# Reading a nanobody interface on a UPF0033 protein

A methionine on one of the target's helices lay where two nanobody loops met, offering its side chain for packing and its backbone for hydrogen bonds. The target was a UPF0033 domain-containing protein from Sulfuracidifex, possibly a single domain of it.

Target sequence: MEEMDLTSLECPGPFMKVATKLMTEKNLELRVMFKDARCRSMILDAAKLIKCEILEDKNENGIFVIAIKKNGSVEDGSQKDIKLGGC

Starting nanobody: EVQLVESGGGLVEAGGSLRLSCVASGLTYKKFSMAWFRQVPGQEREFVSHISWSGGSTYYADSVKGRFTISRDNAKNAMYLQMNELKPDDTAVYYCAAGFPFVGLIRDPEWYQFWGQGTQVTVSS

Here is the predicted structure of the unmutated complex.
């Protein structure tokens, strides 16, 4: 599992790092840490769009921890444009 | 190994037309949104136009509305910008950008993950 400490980044930085991984890697197990609740919402929405498994979703003392798994053989479940909220 | 490759730039007289193309490769998620930005030396990149994956949502900067038309061909992973009624103020390097699909933040270059190297458009009087 790849881990990224993104607690030094402001929104949208944590989301942008996760989205880049989701757009470029066929298979991915990723754990990320960050401090902005808006980025949690964006990361979870992106994971749902790509049909990732959510392995962890917790907050420990103001630090969000999300772990996701992307399966390269999993079909994209959406044909529609997705509207994601920003920071 | 992500590549965005622009083409179609050049020199054209005011009032003329050009068509820009951008072809994307190397992305594992195929339903990305695309945009055109432009930059004059000494200035920040300026939003020109955005198109959603489906092509159902298009957006333009006020300065180009009615003159520029964005389109895409998803079978070719290509995006196009038809530029009509060109003005000297349209002179810039035009950049293709690609990002995760969303709306509402499309005018901010920070929200695009991948960029081409740019193509020069020069509009003479």
């Amino acid at each position: 599992m790849e881990e990224m400490d993104l607690t030094s980044l402001e929104c949208p930085g944590p989301f942008m790092k996760v989205a880049t991984k989701l757009m470029t890697e066929k298979n991915l197990e990723l754990r990320v840490m960050f401090k902005d609740a808006r980025c949690r919402s964006m990361i979870l929405d992106a994971a749902k769009l790509i049909k990732c498994e959510i392995l962890e979703d917790k907050n420990e003392n103001g630090i969000f921890v999300i772990a996701i798994k992307k399966n390269g053989s999993v079909e994209d479940g959406s044909q529609k444009d997705i509207k994601l909220g920003g920071c | 190994e992500v590549q965005l490759v622009e083409s179609g730039g050049g020199l054209v007289e005011a009032g003329g037309s050009l068509r820009l193309s951008c072809v994307a490769s190397g992305l594992t998620y195929k339903k990305f949104s695309m945009a055109w930005f432009r930059q004059v030396p000494g200035q920040e990149r300026e939003f020109v136009s955005h198109i959603s994956w489906s092509g159902g949502s298009t957006y333009y900067a006020d300065s180009v509305k009615g003159r520029f038309t964005i389109s895409r061909d998803n079978a070719k992973n290509a995006m196009y910008l038809q530029m009509n009624e060109l003005k000297p103020d349209d002179t810039a390097v035009y950049y293709c950008a690609a990002g995760f699909p969303f709306v509402g933040l499309i005018r901010d270059p920070e929200w695009y993950q991948f960029w081409g190297q740019g193509t020069q458009v020069t509009v003479s009087s």

Numbering runs sequentially along each chain, without an antibody scheme. All structures and binding changes here were computational predictions, not observations.

That methionine, target M23, touched binder L27, T28 and Y29 in CDR1, and F100 and F114 in CDR3. CDR2 met D81 in the target's tail. Each variant was made by swapping binder residues in the running best and was compared with it.

## The helical face and its edges

Incorporating V to Y at position 103, W to Y at 111 and F to Q at 114 reduced predicted affinity. Binder Y103 gained a backbone hydrogen bond with target I82. However, Y111 traded tryptophan's contacts with target F15, M42 and C87 for M16 and L84, and Q114 only grazed target T24, where phenylalanine had covered T20, M23 and T24. Lost aromatic packing may have outweighed the gains.

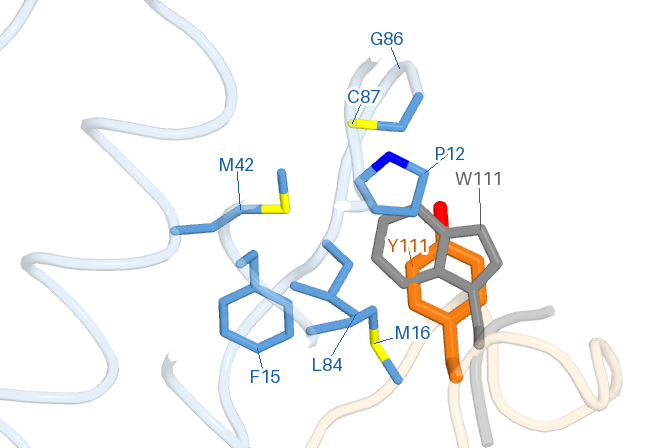
W to Y at position 111 near target P12, F15 and M42, with the old side chain gray, the new one orange and target residues blue. These views use one predicted model apiece and draw its polar contacts as dashes; the text follows the consensus of the predictions, so the two can differ.

Adding T to L at position 28, K to Y at 31 and F to M at 100 made modelled binding weaker. Binder F100 had touched target F15, A19, M23, A46, L49, I50 and L84, whereas methionine reached only F15, M23 and A46. The CDR1 swaps also removed side-chain hydrogen bonds to target M23, K70 and S78, so no single swap could be blamed.

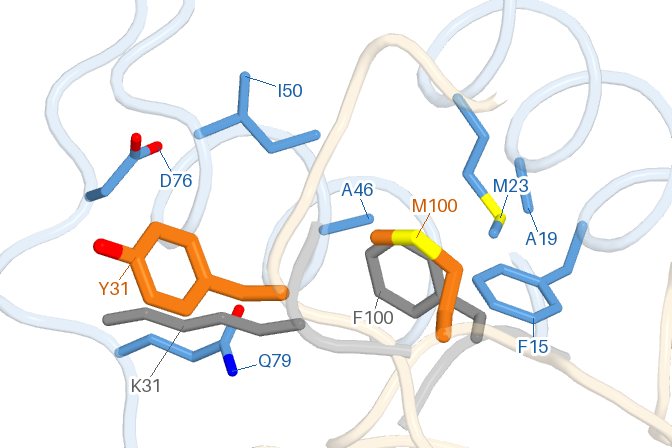
F to M at position 100 and K to Y at 31, with target F15, M23, A46 and Q79.

S to F at position 52 was expected to leave the complex about as stable. This CDR2 residue exchanged a hydrogen bond to target D81 for packing on I82, while binder T28 lost its bond to target K70. The trade appeared even, and the starting design remained the running best.

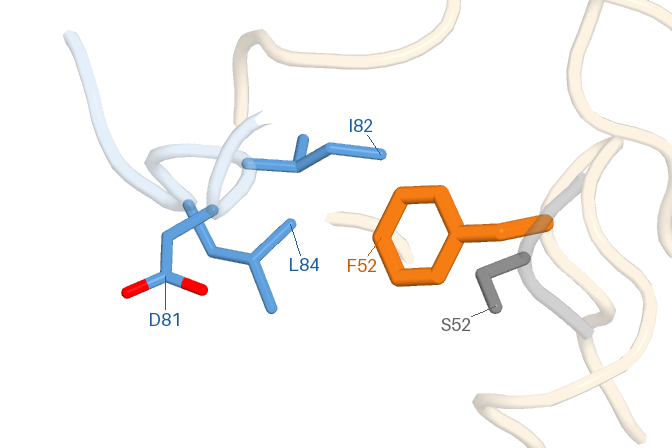
S to F at position 52, with target D81 and I82.

The computed binding change for Q to N at position 113 was an increase. Glutamine had simply rested against target M16 and T20. Asparagine hydrogen-bonded to T20 and the M16 backbone while packing against M16 and M23. Being one methylene shorter probably placed its amide better against the helix. This variant became the running best.

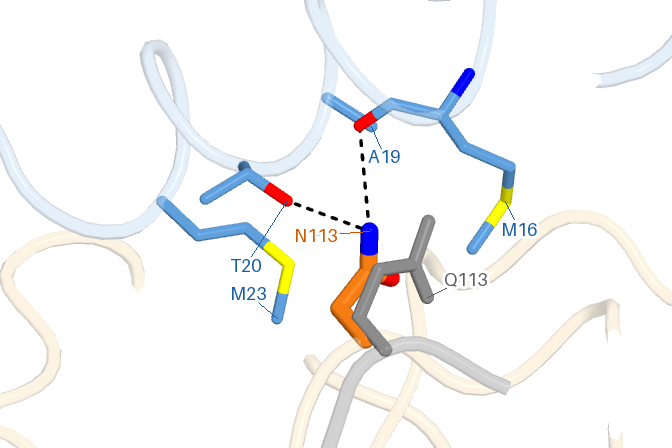
Q to N at position 113, with target M16, T20 and M23.

Following L to V at position 27, S to D at 57 and E to Y at 110, predicted binding was essentially unchanged. Binder V27 and Y110 kept the contacts with target M23 and P12, respectively. Binder D57 formed a salt bridge with target K83 but sat near the negative D81, so attraction and repulsion may have cancelled. These swaps were not kept.

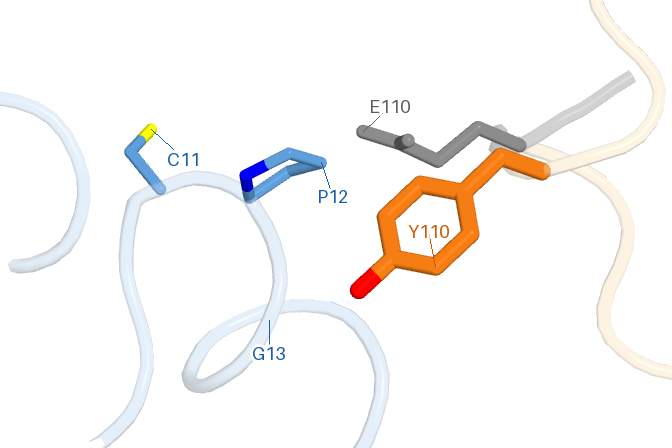
E to Y at position 110, with target P12.

With K to G at position 31, F to Y at 32 and I to P at 106, modelled binding improved. Binder G31 and P106 had no lasting target contact, and Y32 touched target M23 less than phenylalanine had. Elsewhere, binder F102 gained a backbone hydrogen bond with target L84, and binder V103 reached target F15. Glycine and proline alter backbone preferences, so the benefit may have come through loop shape. All three swaps were carried forward.

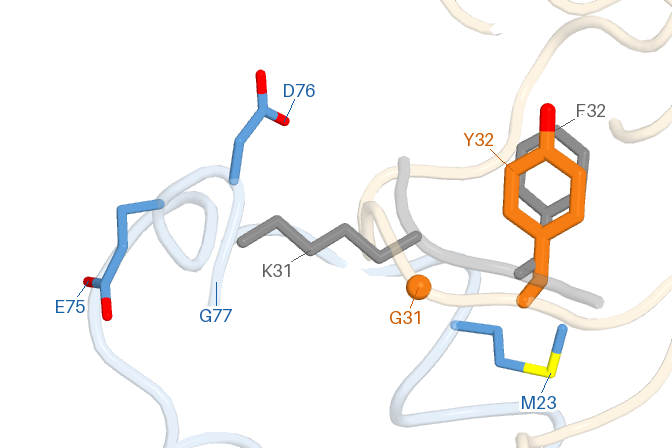
K to G at position 31 and F to Y at 32, with target M23, D76 and G77.

## CDR3 and the hydrophobic surface between the helices

Introducing N to Y at position 113 sharply reduced predicted affinity. No reliable bound arrangement emerged, leaving the new contacts unknown. A bulky ring plausibly could not fit where asparagine had bonded to target M16 and T20.

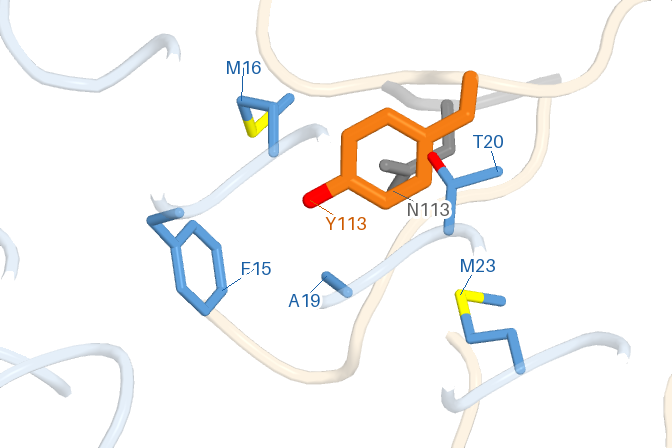
N to Y at position 113, with target M16, T20 and M23.

Swapping F to P at position 100 made computed binding weaker. Proline kept target F15, A19 and M23 and added M16, but lost L22, A46, L49, I50 and L84. Binder F102 also lost its bond with target L84. Proline's small ring seemed unable to span both helices.

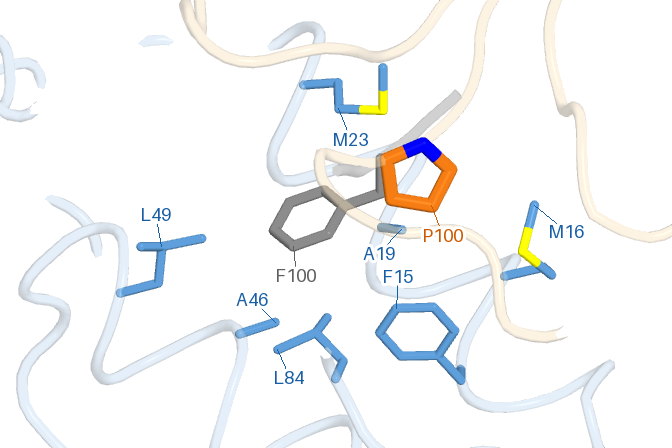
F to P at position 100, with target F15, M23, A46 and L49.

V to F at position 103 was predicted to leave the complex's strength about the same. Valine had touched target F15 and L84, while phenylalanine reached F15, M42, D45 and K83. Loss of the bond between binder F102 and target L84 perhaps offset this broader packing. Valine stayed.

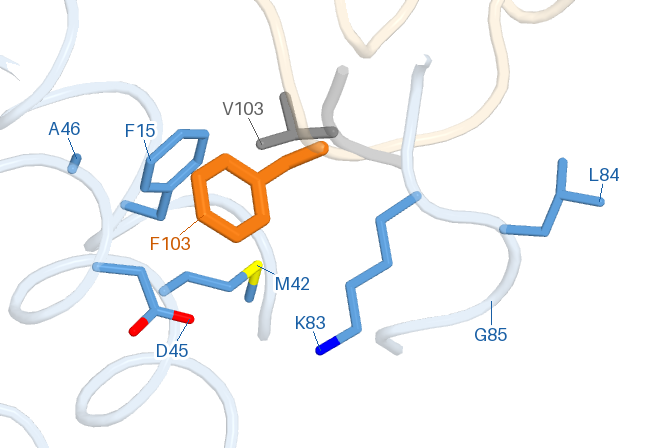
V to F at position 103, with target F15, M42, D45 and K83.

For F to I at position 102, R to G at 107 and E to K at 110, the computed result was tighter binding. Binder F102 had lain along the target's tail, from D81 to L84. Isoleucine instead settled against helical F15, M42, D45 and A46, a largely nonpolar patch that may suit a compact, branched side chain. Binder G107 made no stable contact, and K110 still met target P12. Although the contacts pointed to I102, its effect was not isolated. The trio joined the running best.

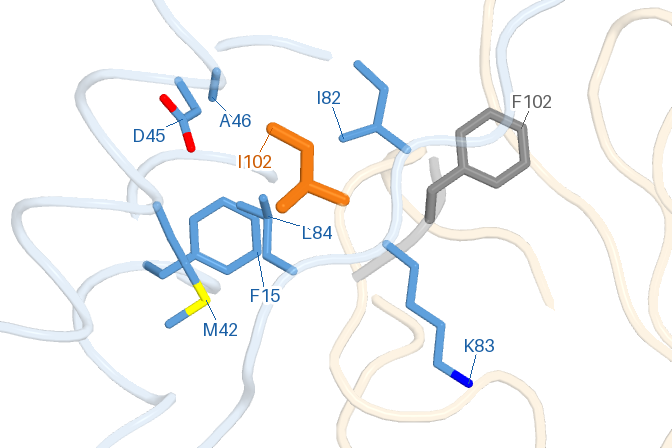
F to I at position 102, with target F15, M42, A46 and L84.

Incorporating L to F at position 27, I to F at 102 and N to E at 113 greatly lowered predicted affinity. Binder F27 still touched target M23, but F102 left the helical patch for target K83. Binder E113 kept the hydrogen bond to target T20 and lost the one to the M16 backbone, consistent with a carboxylate's inability to donate a hydrogen bond. Either loss could have mattered.

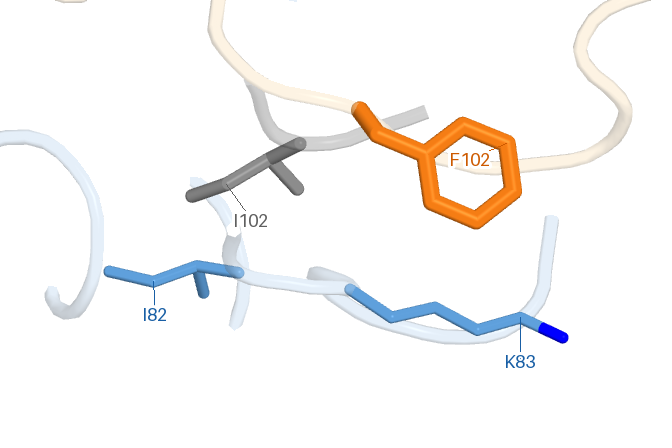
I to F at position 102 near target I82 and K83, with the old binder laid onto the new pose.

## The target's tail and the surrounding rim

Adding Y to F at position 32, S to Y at 54 and Y to S at 112 made modelled binding much weaker. Binder Y54 packed against target Q79, which serine had only brushed, and positions 32 and 112 remained marginal contacts. The cost may have been indirect, since binder Y29 lost both its packing and its backbone hydrogen bond with target M23.

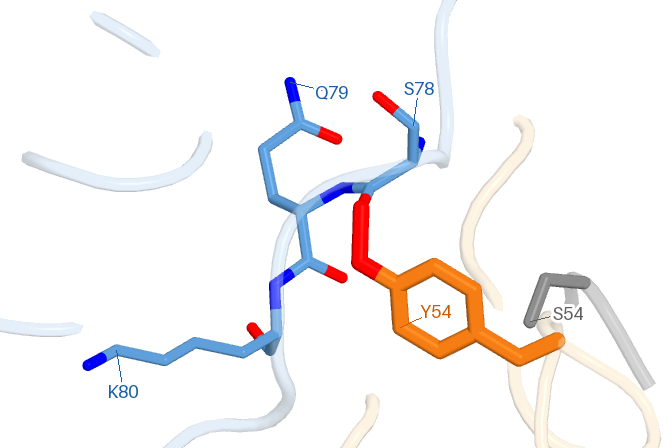
S to Y at position 54, with target S78, Q79 and K80.

G to R at position 104 was expected to weaken the complex. Glycine had skimmed target L84 and G86, whereas arginine packed against L84 and bonded to its backbone. Binder S57 lost its packing on target D81, but the contacts offered no clear explanation. Perhaps the loop needed glycine's flexibility.

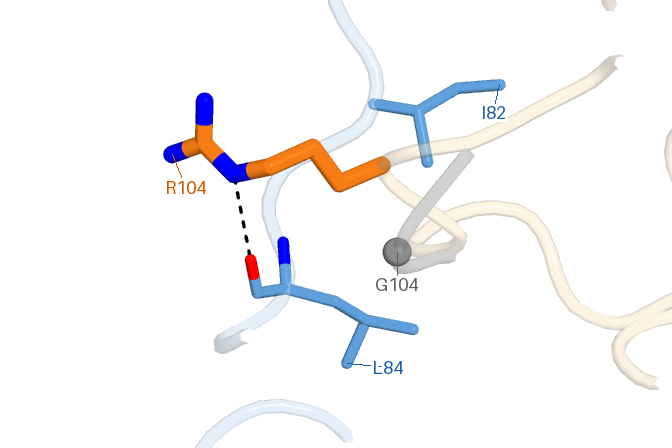
G to R at position 104 near target I82 and L84, with the old binder laid onto the new pose.

The predicted change for F to N at position 100, V to F at 103 and N to E at 113 was a large drop in binding. The binder could not be placed with confidence. F103 had been tolerated in an earlier design, so suspicion fell on putting a polar residue at hydrophobic position 100 and removing the donor at 113.

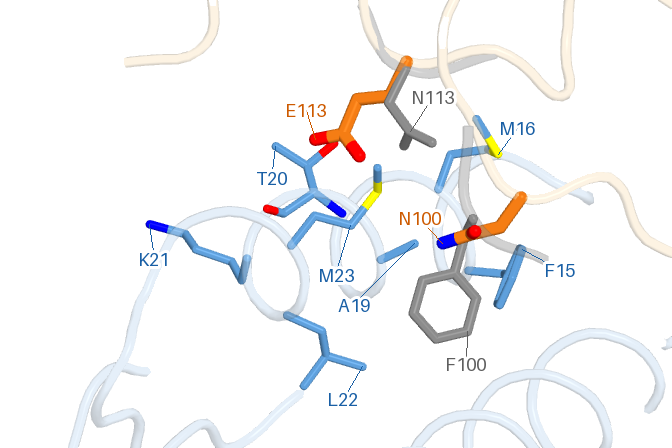
F to N at position 100 and N to E at 113, laid onto the earlier pose, with target F15, M16, T20 and M23.

Following S to A at position 54, G to Y at 104 and F to G at 114, computed binding was severely impaired. Here too, no dependable structure emerged. Removing the ring that had covered target T20, M23 and T24 was one plausible cause, and adding bulk at binder position 104 was another.

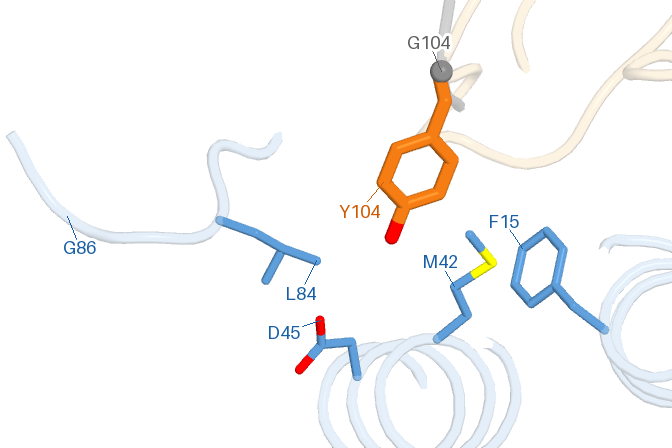
G to Y at position 104, with target F15, M42 and L84.

With W to H at position 53, S to N at 54 and P to I at 101, predicted binding worsened. The new CDR2 residues made only glancing contact with the target's tail. Binder I101 kept proline's contact with target L49 and added Q79, but neighbouring F100 lost its own contact with L49. Proline may have helped hold that ring in place.

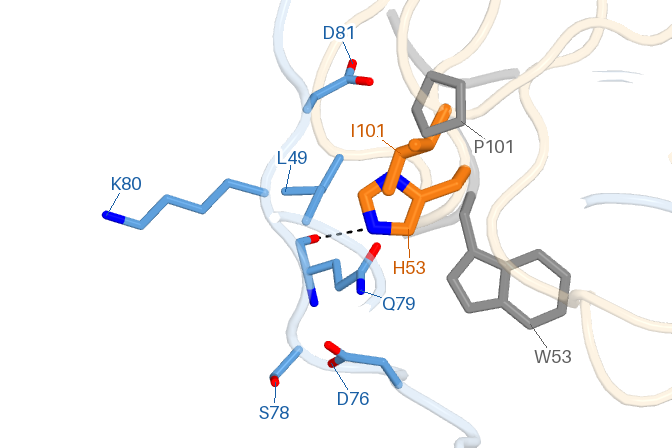
P to I at position 101 and W to H at 53, with target L49, Q79 and D81.

Introducing G to P at position 99, L to M at 105 and F to Y at 114 cut predicted affinity steeply. Previously, binder G99 had grazed target M23, F114 had packed against it, and L105 had made no steady contact. Without a trustworthy new structure, the effects of a stiffer backbone, an added hydroxyl and the methionine could not be separated.

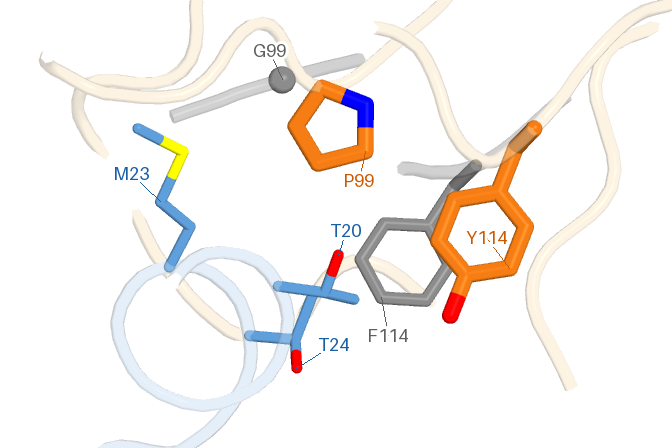
F to Y at position 114 and G to P at 99, with target T20, M23 and T24.

Adding G to Y at position 104 alone made modelled binding far weaker. Where glycine had lain near the target's tail, tyrosine reached target F15 and M42, and binder I102 lost target F15 and A46. Binder Y29 also lost its packing on target M23. The ring apparently competed with I102, and together with the arginine result this suggested little room for bulk at 104.

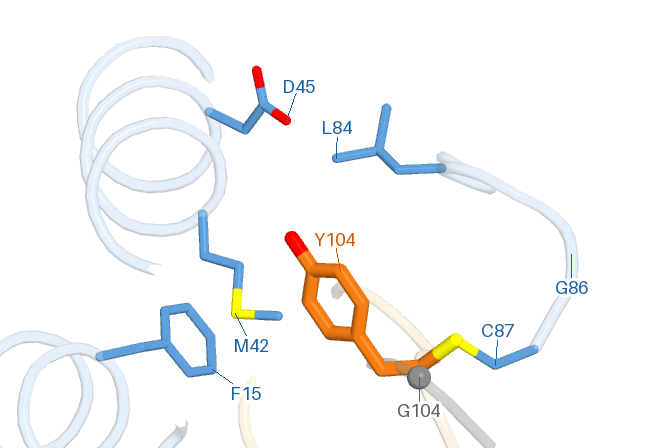
G to Y at position 104, with target F15, M42, G86 and C87.

K to F at position 110 was expected to weaken the complex greatly. Both side chains touched target P12, while binder N113 lost its packing on target M16. That loss had also occurred in the roughly neutral variant containing Y110, so the contacts did not explain the size of the drop.

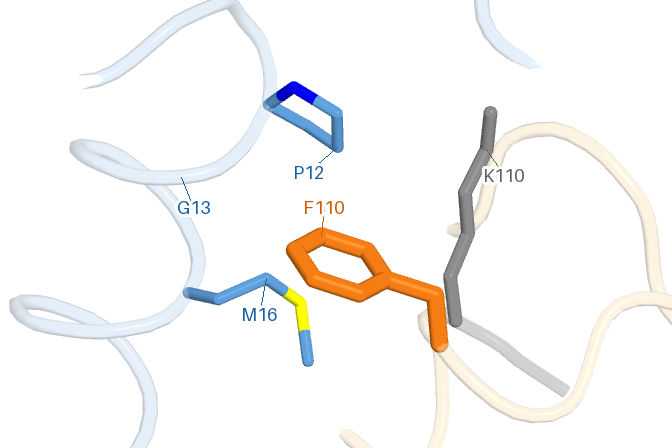
K to F at position 110, with target P12, G13 and M16.

## The whole interface

The overall best design carried K to G at position 31, F to Y at 32, F to I at 102, I to P at 106, R to G at 107, E to K at 110 and Q to N at 113. It was predicted to bind far better than the start, with a confidently modelled interface.

Final nanobody: EVQLVESGGGLVEAGGSLRLSCVASGLTYKGYSMAWFRQVPGQEREFVSHISWSGGSTYYADSVKGRFTISRDNAKNAMYLQMNELKPDDTAVYYCAAGFPIVGLPGDPKWYNFWGQGTQVTVSS

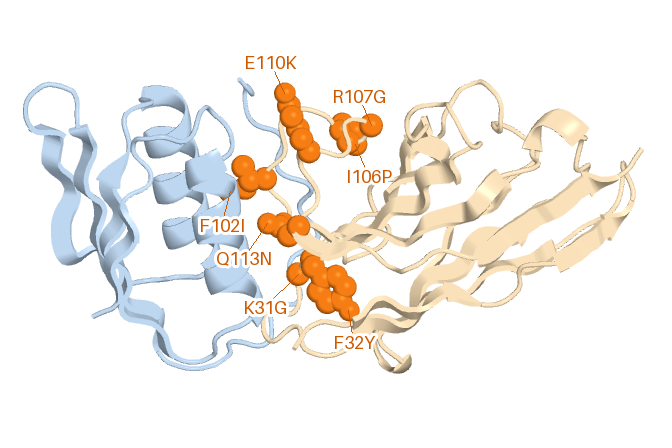
The final complex, with the target pale blue, the binder pale orange and side chains that differ from the start as orange spheres.

The predictions favored a hydrophobic CDR3 core, with binder F100 spanning the target's helices, compact I102 against target F15, M42 and A46, and aromatic W111 and F114 alongside. Of these, only position 100 was tested alone. They also favored a short amide at binder position 113, bonded to target M16 and T20, and backbone hydrogen bonds from binder T28 and Y29 to target M23.

The predictions argued against a large side chain at binder position 104, phenylalanine at 110, tyrosine at 113 and loss of the aromatic ring at 100. Combined swaps also cast doubt on glutamate at 113 and on replacing P101 or F114. Extra contacts at the rim were not enough to improve predicted binding, especially when the core lost some of its own.